Client: What surface does this minibinder cover on methyltransferase type 11 from Flavobacterium?

The target sequence is: MVFVFKTNIDSVSKVKKVTPKLNRLFPNSKWNFDLEDCDNILRFECKDDIIEKVIFLLKVIGFECEAL

The starting binder is: NEIDRLLAEALETAKRVKSERVRSLMEFWGIIIGVVKAEGDSREIKENLIRAFEFLHNNMSKIAKESRGRDKRLISKIARDNKRMAELTKALL

Here is the predicted structure of the unmutated complex.
């Protein structure tokens, strides 16, 4: 399944900040950021429904995140 | 300490909830809290913990309103424990 999020993670620096936590907490998921999109798109490929978990993680560490 | 006790209590309470959604969210929440606490005890880390406790308090409160019976009582307790943990963490700033 593919899940798509609008975020305020708008720089390589911010992507590097969140990457260790995403890898640790979602080790079996493939994900990427599209920073050329004005909504700073995060794409997740995962077998499980992870929407609430991704939103929770990003908001805890101080970012905004909305499922599309 | 009191925050650690409430954390353990909330995680144990979550195991008794029938809702699979709540149990899954609480298991993940426990992992997030563990990761954040392992980063240290700086002001930024305490602020991250406060955000986590407040976010879960708000989410569990919403779910409790839609729940009934024993699940409502258990989820409401989890929400109160998180509010208390947020207050205790704010006192440490």
């Amino acid at each position: 399944m593919v899940f798509v999020f609008k975020t305020n993670i708008d720089s390589v620096s911010k992507v590097k900040k969140v990457t260790p936590k995403l890898n640790r907490l979602f080790p079996n998921s493939k994900w990427n950021f599209d920073l050329e999109d004005c909504d700073n798109i995060l794409r997740f490929e995962c077998k499980d429904d992870i929407i609430e978990k991704v939103i929770f993680l990003l908001k805890v560490i101080g970012f905004e995140c909305e499922a599309l | 300490n009191e925050i650690d006790r409430l954390l353990a209590e909330a995680l144990e309470t979550a195991k008794r909830v029938k809702s699979e959604r709540v149990r899954s969210l609480m298991e993940f929440w426990g992992i997030i809290i563990g990761v954040v606490k392992a980063e240290g005890d700086s002001r930024e880390i305490k602020e991250n913990l406060i955000r986590a406790f407040e976010f879960l308090h708000n989410n569990m409160s919403k779910i409790a309103k839609e729940s009934r019976g024993r699940d409502k009582r258990l989820i409401s307790k989890i929400a109160r424990d998180n509010k208390r943990m947020a207050e205790l963490t704010k006192a440490l700033l």

Consultant: It covers a mostly helical patch of hydrophobic side chains bordered by charged ones, using its second and third helices. All structures here are models, and every effect on binding is computed from them rather than measured.

Client: Binder Ala52, in helix 3, rests against target Val60. Is A52D bad news for binding?

Consultant: Yes, the prediction is very bad news. No reliable bound arrangement emerges, probably because a charged group is costly to bury against valine. The starting sequence remains the working design.

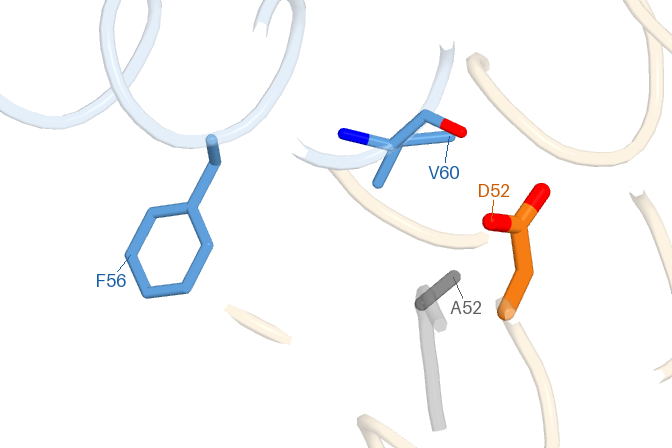
A52D near target Phe56 and Val60, with the old side chain gray, the new one orange and target residues blue. These views use one predicted model apiece and draw its polar contacts as dashes; the discussion ignores those that don't recur across predictions.

Client: Binder Asn48 only grazes target Val60 and Ile61. With N48I, would you call the binder stronger or weaker?

Consultant: Neither; predicted binding is comparable. Isoleucine settles against Val60, but this extra hydrophobic contact seems to add little, so Asn48 stays.

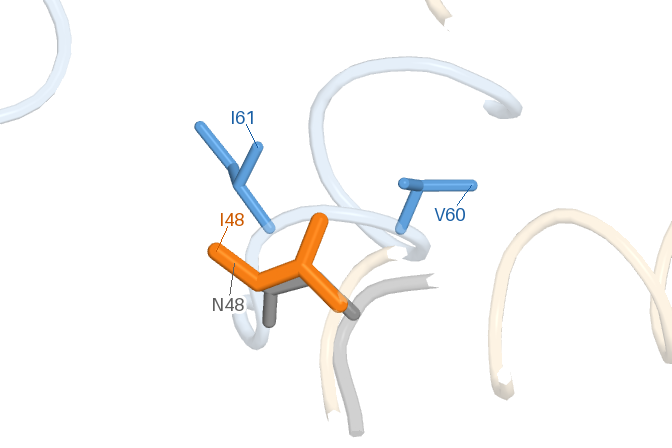
N48I beside target Val60 and Ile61.

Client: Binder Val35, in helix 2, lies against target Arg24. Does V35E weaken or strengthen the grip?

Consultant: It strengthens the predicted grip. Glutamate forms a salt bridge with Arg24, which its reach and charge plausibly suit, and other helix 2 residues gain contacts with target Leu25, Phe56 and Leu57. This mutant becomes the working design.

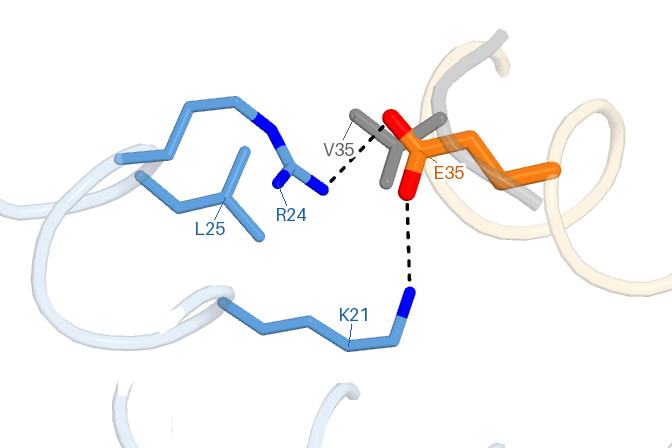
V35E with target Lys21, Arg24 and Leu25.

Client: Binder Ile32 now touches target Leu25, Phe56, Leu57 and Val60. Would I32V bind any differently from the working design?

Consultant: Yes, more strongly in the model. Valine keeps only Phe56 and Leu57, while binder Arg51 recovers a hydrogen bond to the target's Val60 backbone. A smaller side chain may let the helices seat more comfortably. I32V is carried forward.

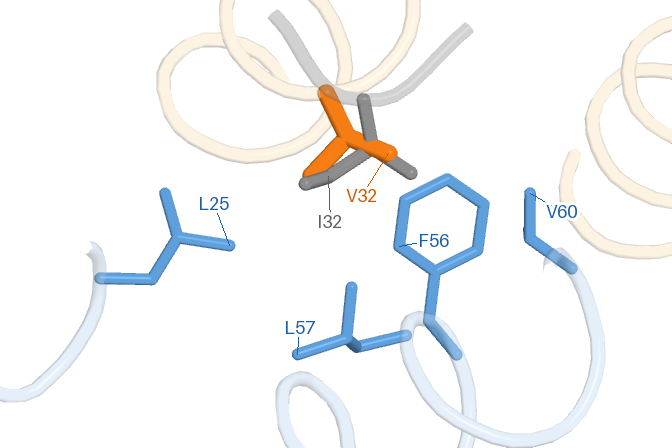
I32V among target Leu25, Phe56, Leu57 and Val60.

Client: Binder Ala52 sits against target Phe56 and Val60. Is A52V an improvement or a regression?

Consultant: A large predicted regression. Valine touches only Val60, and binder Arg21, Ser24 and Phe28 lose contacts with target Glu52, Lys53 and Phe56, respectively. The branched side chain probably wedges the surfaces apart. Alanine stays.

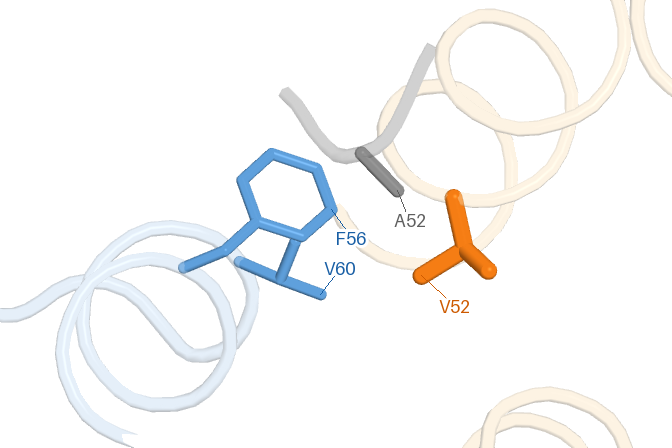
A52V against target Phe56 and Val60.

Client: Binder Glu35 has its salt bridge to target Arg24. Is E35A bad news for binding?

Consultant: Yes, binding is expected to be far weaker. Alanine makes no lasting contact with the target, presumably being too short to reach Arg24. The working design keeps glutamate.

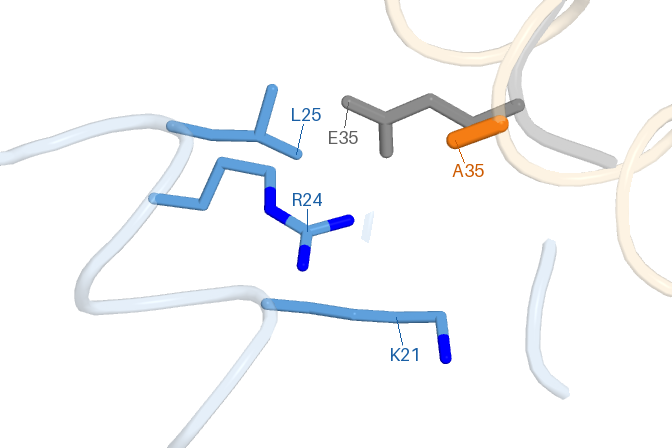
E35A near target Lys21, Arg24 and Leu25.

Client: Back at binder Ala52, next to target Phe56 and Val60, would A52L give a stronger or weaker binder?

Consultant: Much weaker, by prediction, and the binder cannot be placed with confidence. With aspartate, valine and leucine all faring badly, the likely constraint is space, whatever the polarity. Ala52 is retained.

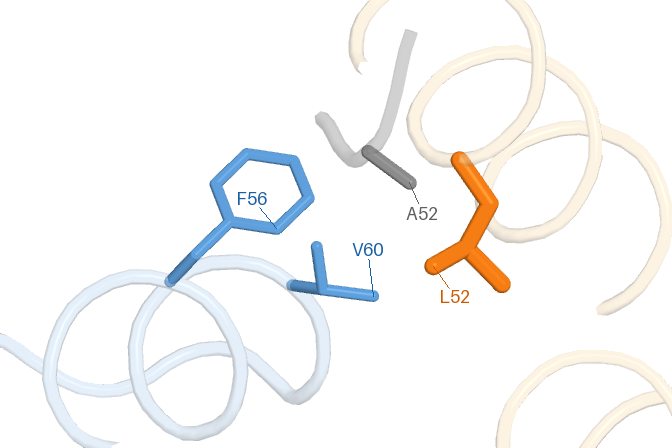
A52L beside target Phe56 and Val60.

Client: Binder Arg51 hydrogen-bonds to the backbone of target Lys59 and Val60. Does R51Y weaken or strengthen the grip?

Consultant: It greatly weakens the modelled grip. Tyrosine leans on Lys59 but makes neither bond, and new contacts from other binder residues to Val60 do not compensate. Arginine's flexible, positive side chain probably suits the backbone carbonyls at the end of this target helix better than a rigid ring does. Arg51 stays.

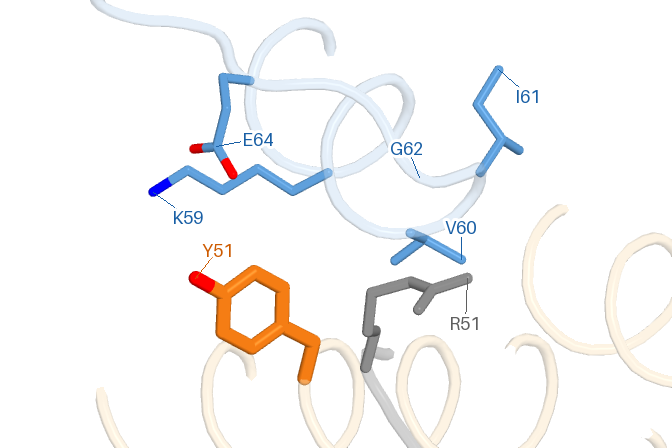
R51Y with target Lys59, Val60, Ile61, Gly62 and Glu64.

Client: Binder Val32 contacts target Phe56 and Leu57. Would V32L bind any differently?

Consultant: Yes, more weakly, according to the prediction. Leucine keeps both contacts and adds target Val60, so touching more does not guarantee a better fit. Valine outranks both larger side chains, which suggests limited room, and it stays.

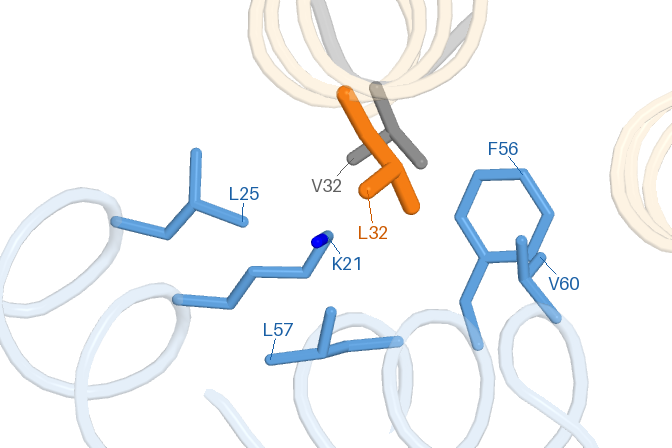
V32L among target Leu25, Phe56, Leu57 and Val60.

Client: Binder Trp29 lies against target Phe56. Is W29A an improvement or a regression?

Consultant: A predicted improvement. Alanine still touches Phe56, and binder Ile33 now does too, although binder Arg51 loses its bond to target Val60 and binder Phe55 leaves target Lys59. The bulky indole may have been crowding Phe56. W29A joins the working design.

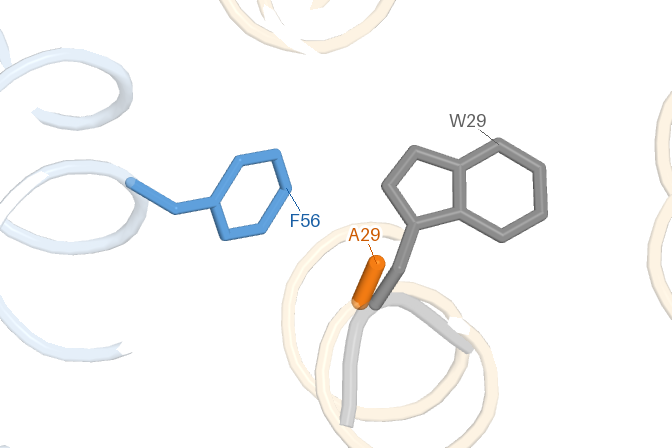
W29A next to target Phe56.

Client: Binder Glu35 now pairs with both Lys21 and Arg24 of the target. Is E35W bad news?

Consultant: Yes, computed binding is weaker. Tryptophan lies against target Arg24 and Leu25, but both salt bridges go, as does the one from binder Glu39 to Lys21. The large ring may disturb this charged border. Glu35 remains.

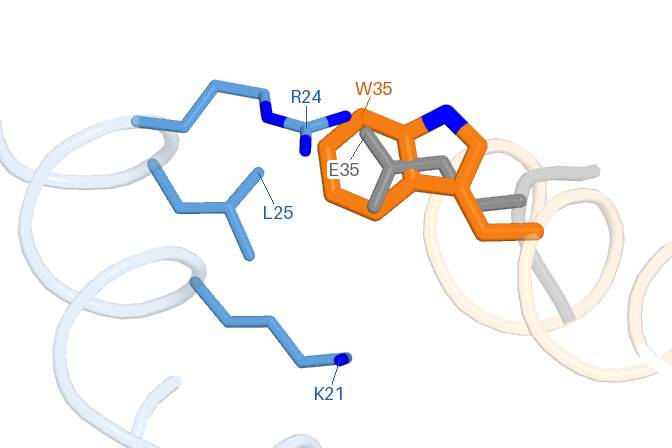
E35W with target Lys21, Arg24 and Leu25.

Client: In the binder, Arg23 has no stable target contact, Ser24 hydrogen-bonds to target Lys53, and Asn48 touches target Val60. Would R23K+S24E+N48K be stronger or weaker?

Consultant: Stronger, as modelled. Binder Lys23 has no stable contact either, Glu24 only brushes Lys53, and Lys48 rests on Val60. Binder Arg51 regains its bond to Val60, and binder Phe55 returns to target Lys59. Those recoveries may help, but no single mutation can take the credit. All three are carried forward.

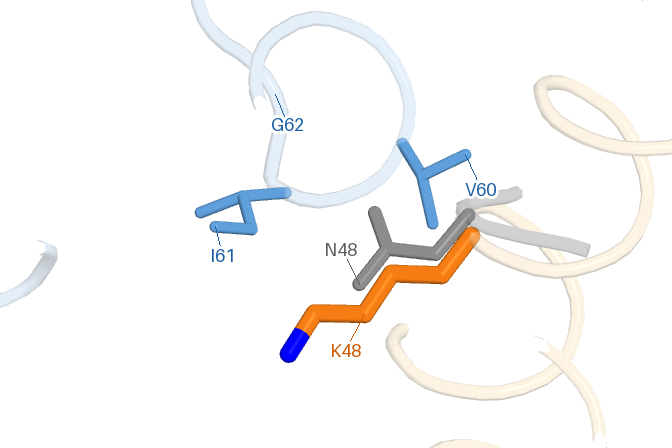
N48K near target Val60, Ile61 and Gly62.

Client: Binder Phe28 nestles among target Leu25, Phe26, Lys53, Phe56 and Leu57, while binder Glu35 pairs with target Arg24 and binder Lys48 meets target Val60. Is F28K+E35Q+K48V an improvement or a regression?

Consultant: A severe predicted regression, with no dependable bound structure. Putting a charged lysine into that hydrophobic pocket is a plausible cause, though the three effects cannot be separated. None of these mutations is kept.

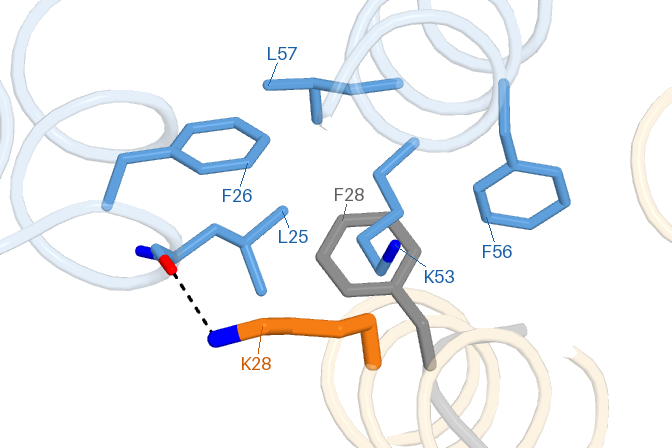
F28K among target Leu25, Phe26, Lys53, Phe56 and Leu57.

Client: With binder Phe28 in that same pocket, would F28Y alone change binding?

Consultant: Yes, it is predicted to weaken it. Tyrosine keeps most contacts and hydrogen-bonds to the backbone of target Lys53, but loses target Leu57. The new bond may not repay the cost of accommodating a hydroxyl there. Phenylalanine stays.

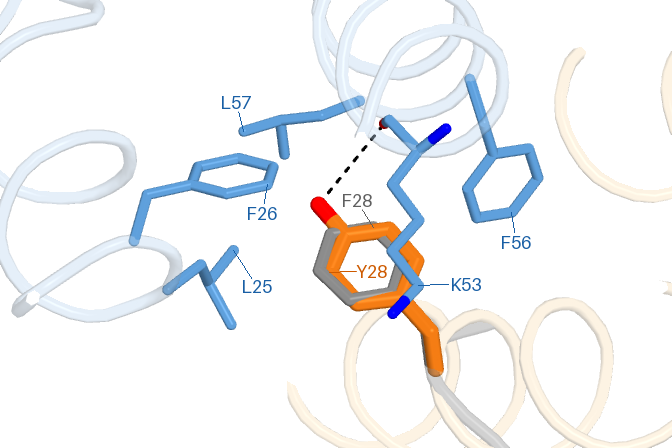
F28Y with target Leu25, Phe26, Lys53, Phe56 and Leu57.

Client: Binder Arg21 forms a salt bridge with target Glu52. Is R21K an improvement or a regression?

Consultant: Neither; it performs on par in the predictions. Lysine finds no consistent partner, suggesting that this salt bridge contributes little. The working design is unchanged.

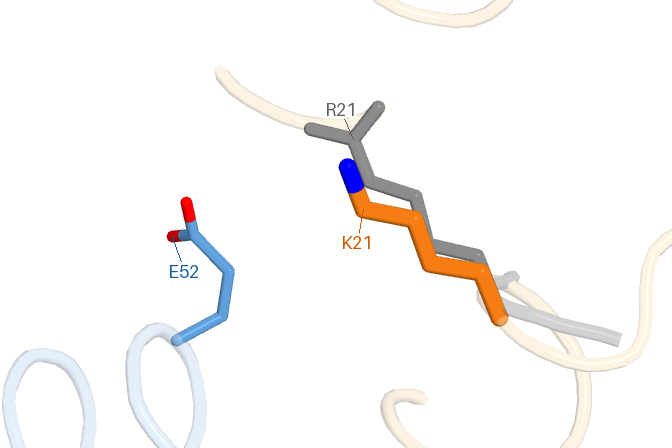
R21K near target Glu52.

Client: Binder Lys48 rests on target Val60. Is K48M bad news for binding?

Consultant: No, the prediction is neither good nor bad. Methionine also touches Val60, so the positive charge seems unnecessary for this contact. Lys48 is retained.

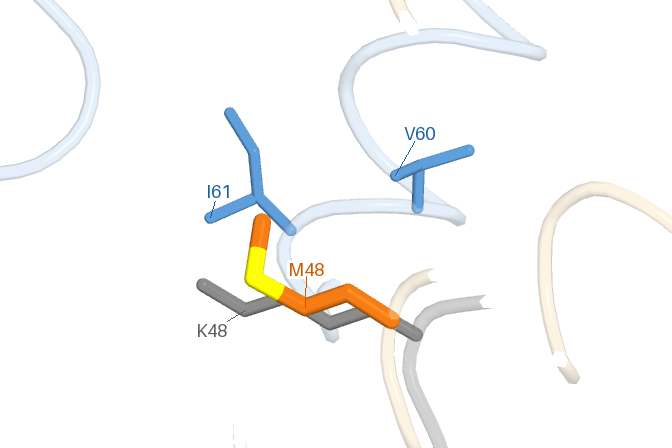
K48M beside target Val60 and Ile61.

Client: Binder Glu35 is paired with target Arg24. Would you call E35L stronger or weaker?

Consultant: Neither; expected binding is comparable. Leucine lies along Arg24 with no salt bridge, so charge is apparently optional. Given how alanine, valine and tryptophan fare, what probably matters is enough length without excessive bulk. Glu35 stays.

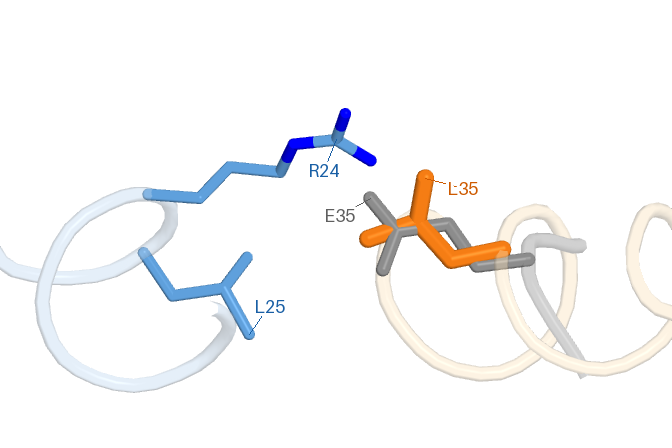
E35L against target Arg24 and Leu25.

Client: Binder Gly34 has no persistent contact with the target. Does G34E weaken or strengthen the grip?

Consultant: Neither, the computed grip is essentially unchanged. Glutamate finds no partner either, presumably because the position lies outside the interface. The mutation is not adopted.

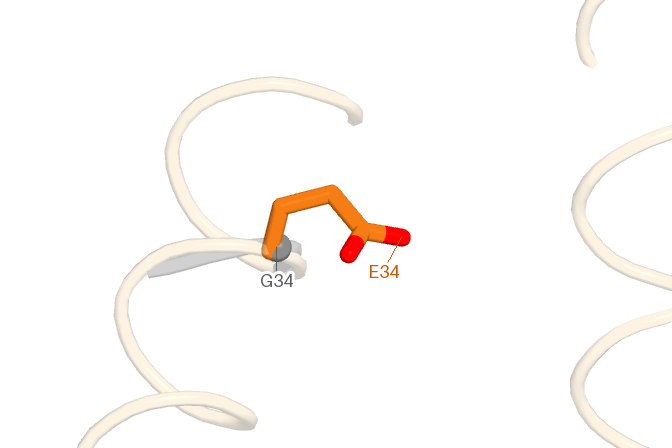
G34E, with no target residue close enough to be drawn.

Client: Which design comes out best overall?

Consultant: The one carrying R23K+S24E+W29A+I32V+V35E+N48K. It is predicted to bind far better than the start, with a confidently modelled interface.

Its sequence is: NEIDRLLAEALETAKRVKSERVKELMEFAGIVIGEVKAEGDSREIKEKLIRAFEFLHNNMSKIAKESRGRDKRLISKIARDNKRMAELTKALL

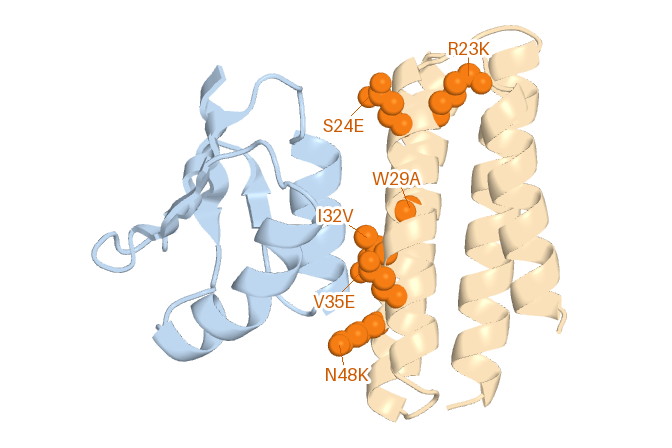
The whole final complex, with the target pale blue, the binder pale orange and side chains that differ from the start as orange spheres.

Client: What does this target want from a binder?

Consultant: The predictions favor a closely fitted hydrophobic center. Binder Phe28 fills the pocket formed by target Leu25, Phe26, Lys53, Phe56 and Leu57. Around target Phe56, they favor compact binder side chains, namely Ala29, Val32 and especially Ala52, with binder Phe55 and Leu56 alongside, though those two are not varied.

At the borders, they favor binder Arg51 reaching the backbone of target Lys59 and Val60, and glutamate or leucine at binder position 35 meeting target Arg24. Binder Glu39 pairs with target Lys21 nearby, while binder positions 21, 34 and 48 tolerate the single mutations tried.

On the binder, the predictions argue against enlarging Ala52 or Val32, placing tryptophan at 29 or 35, adding polarity at 28, cutting position 35 back to alanine, and trading Arg51 for tyrosine.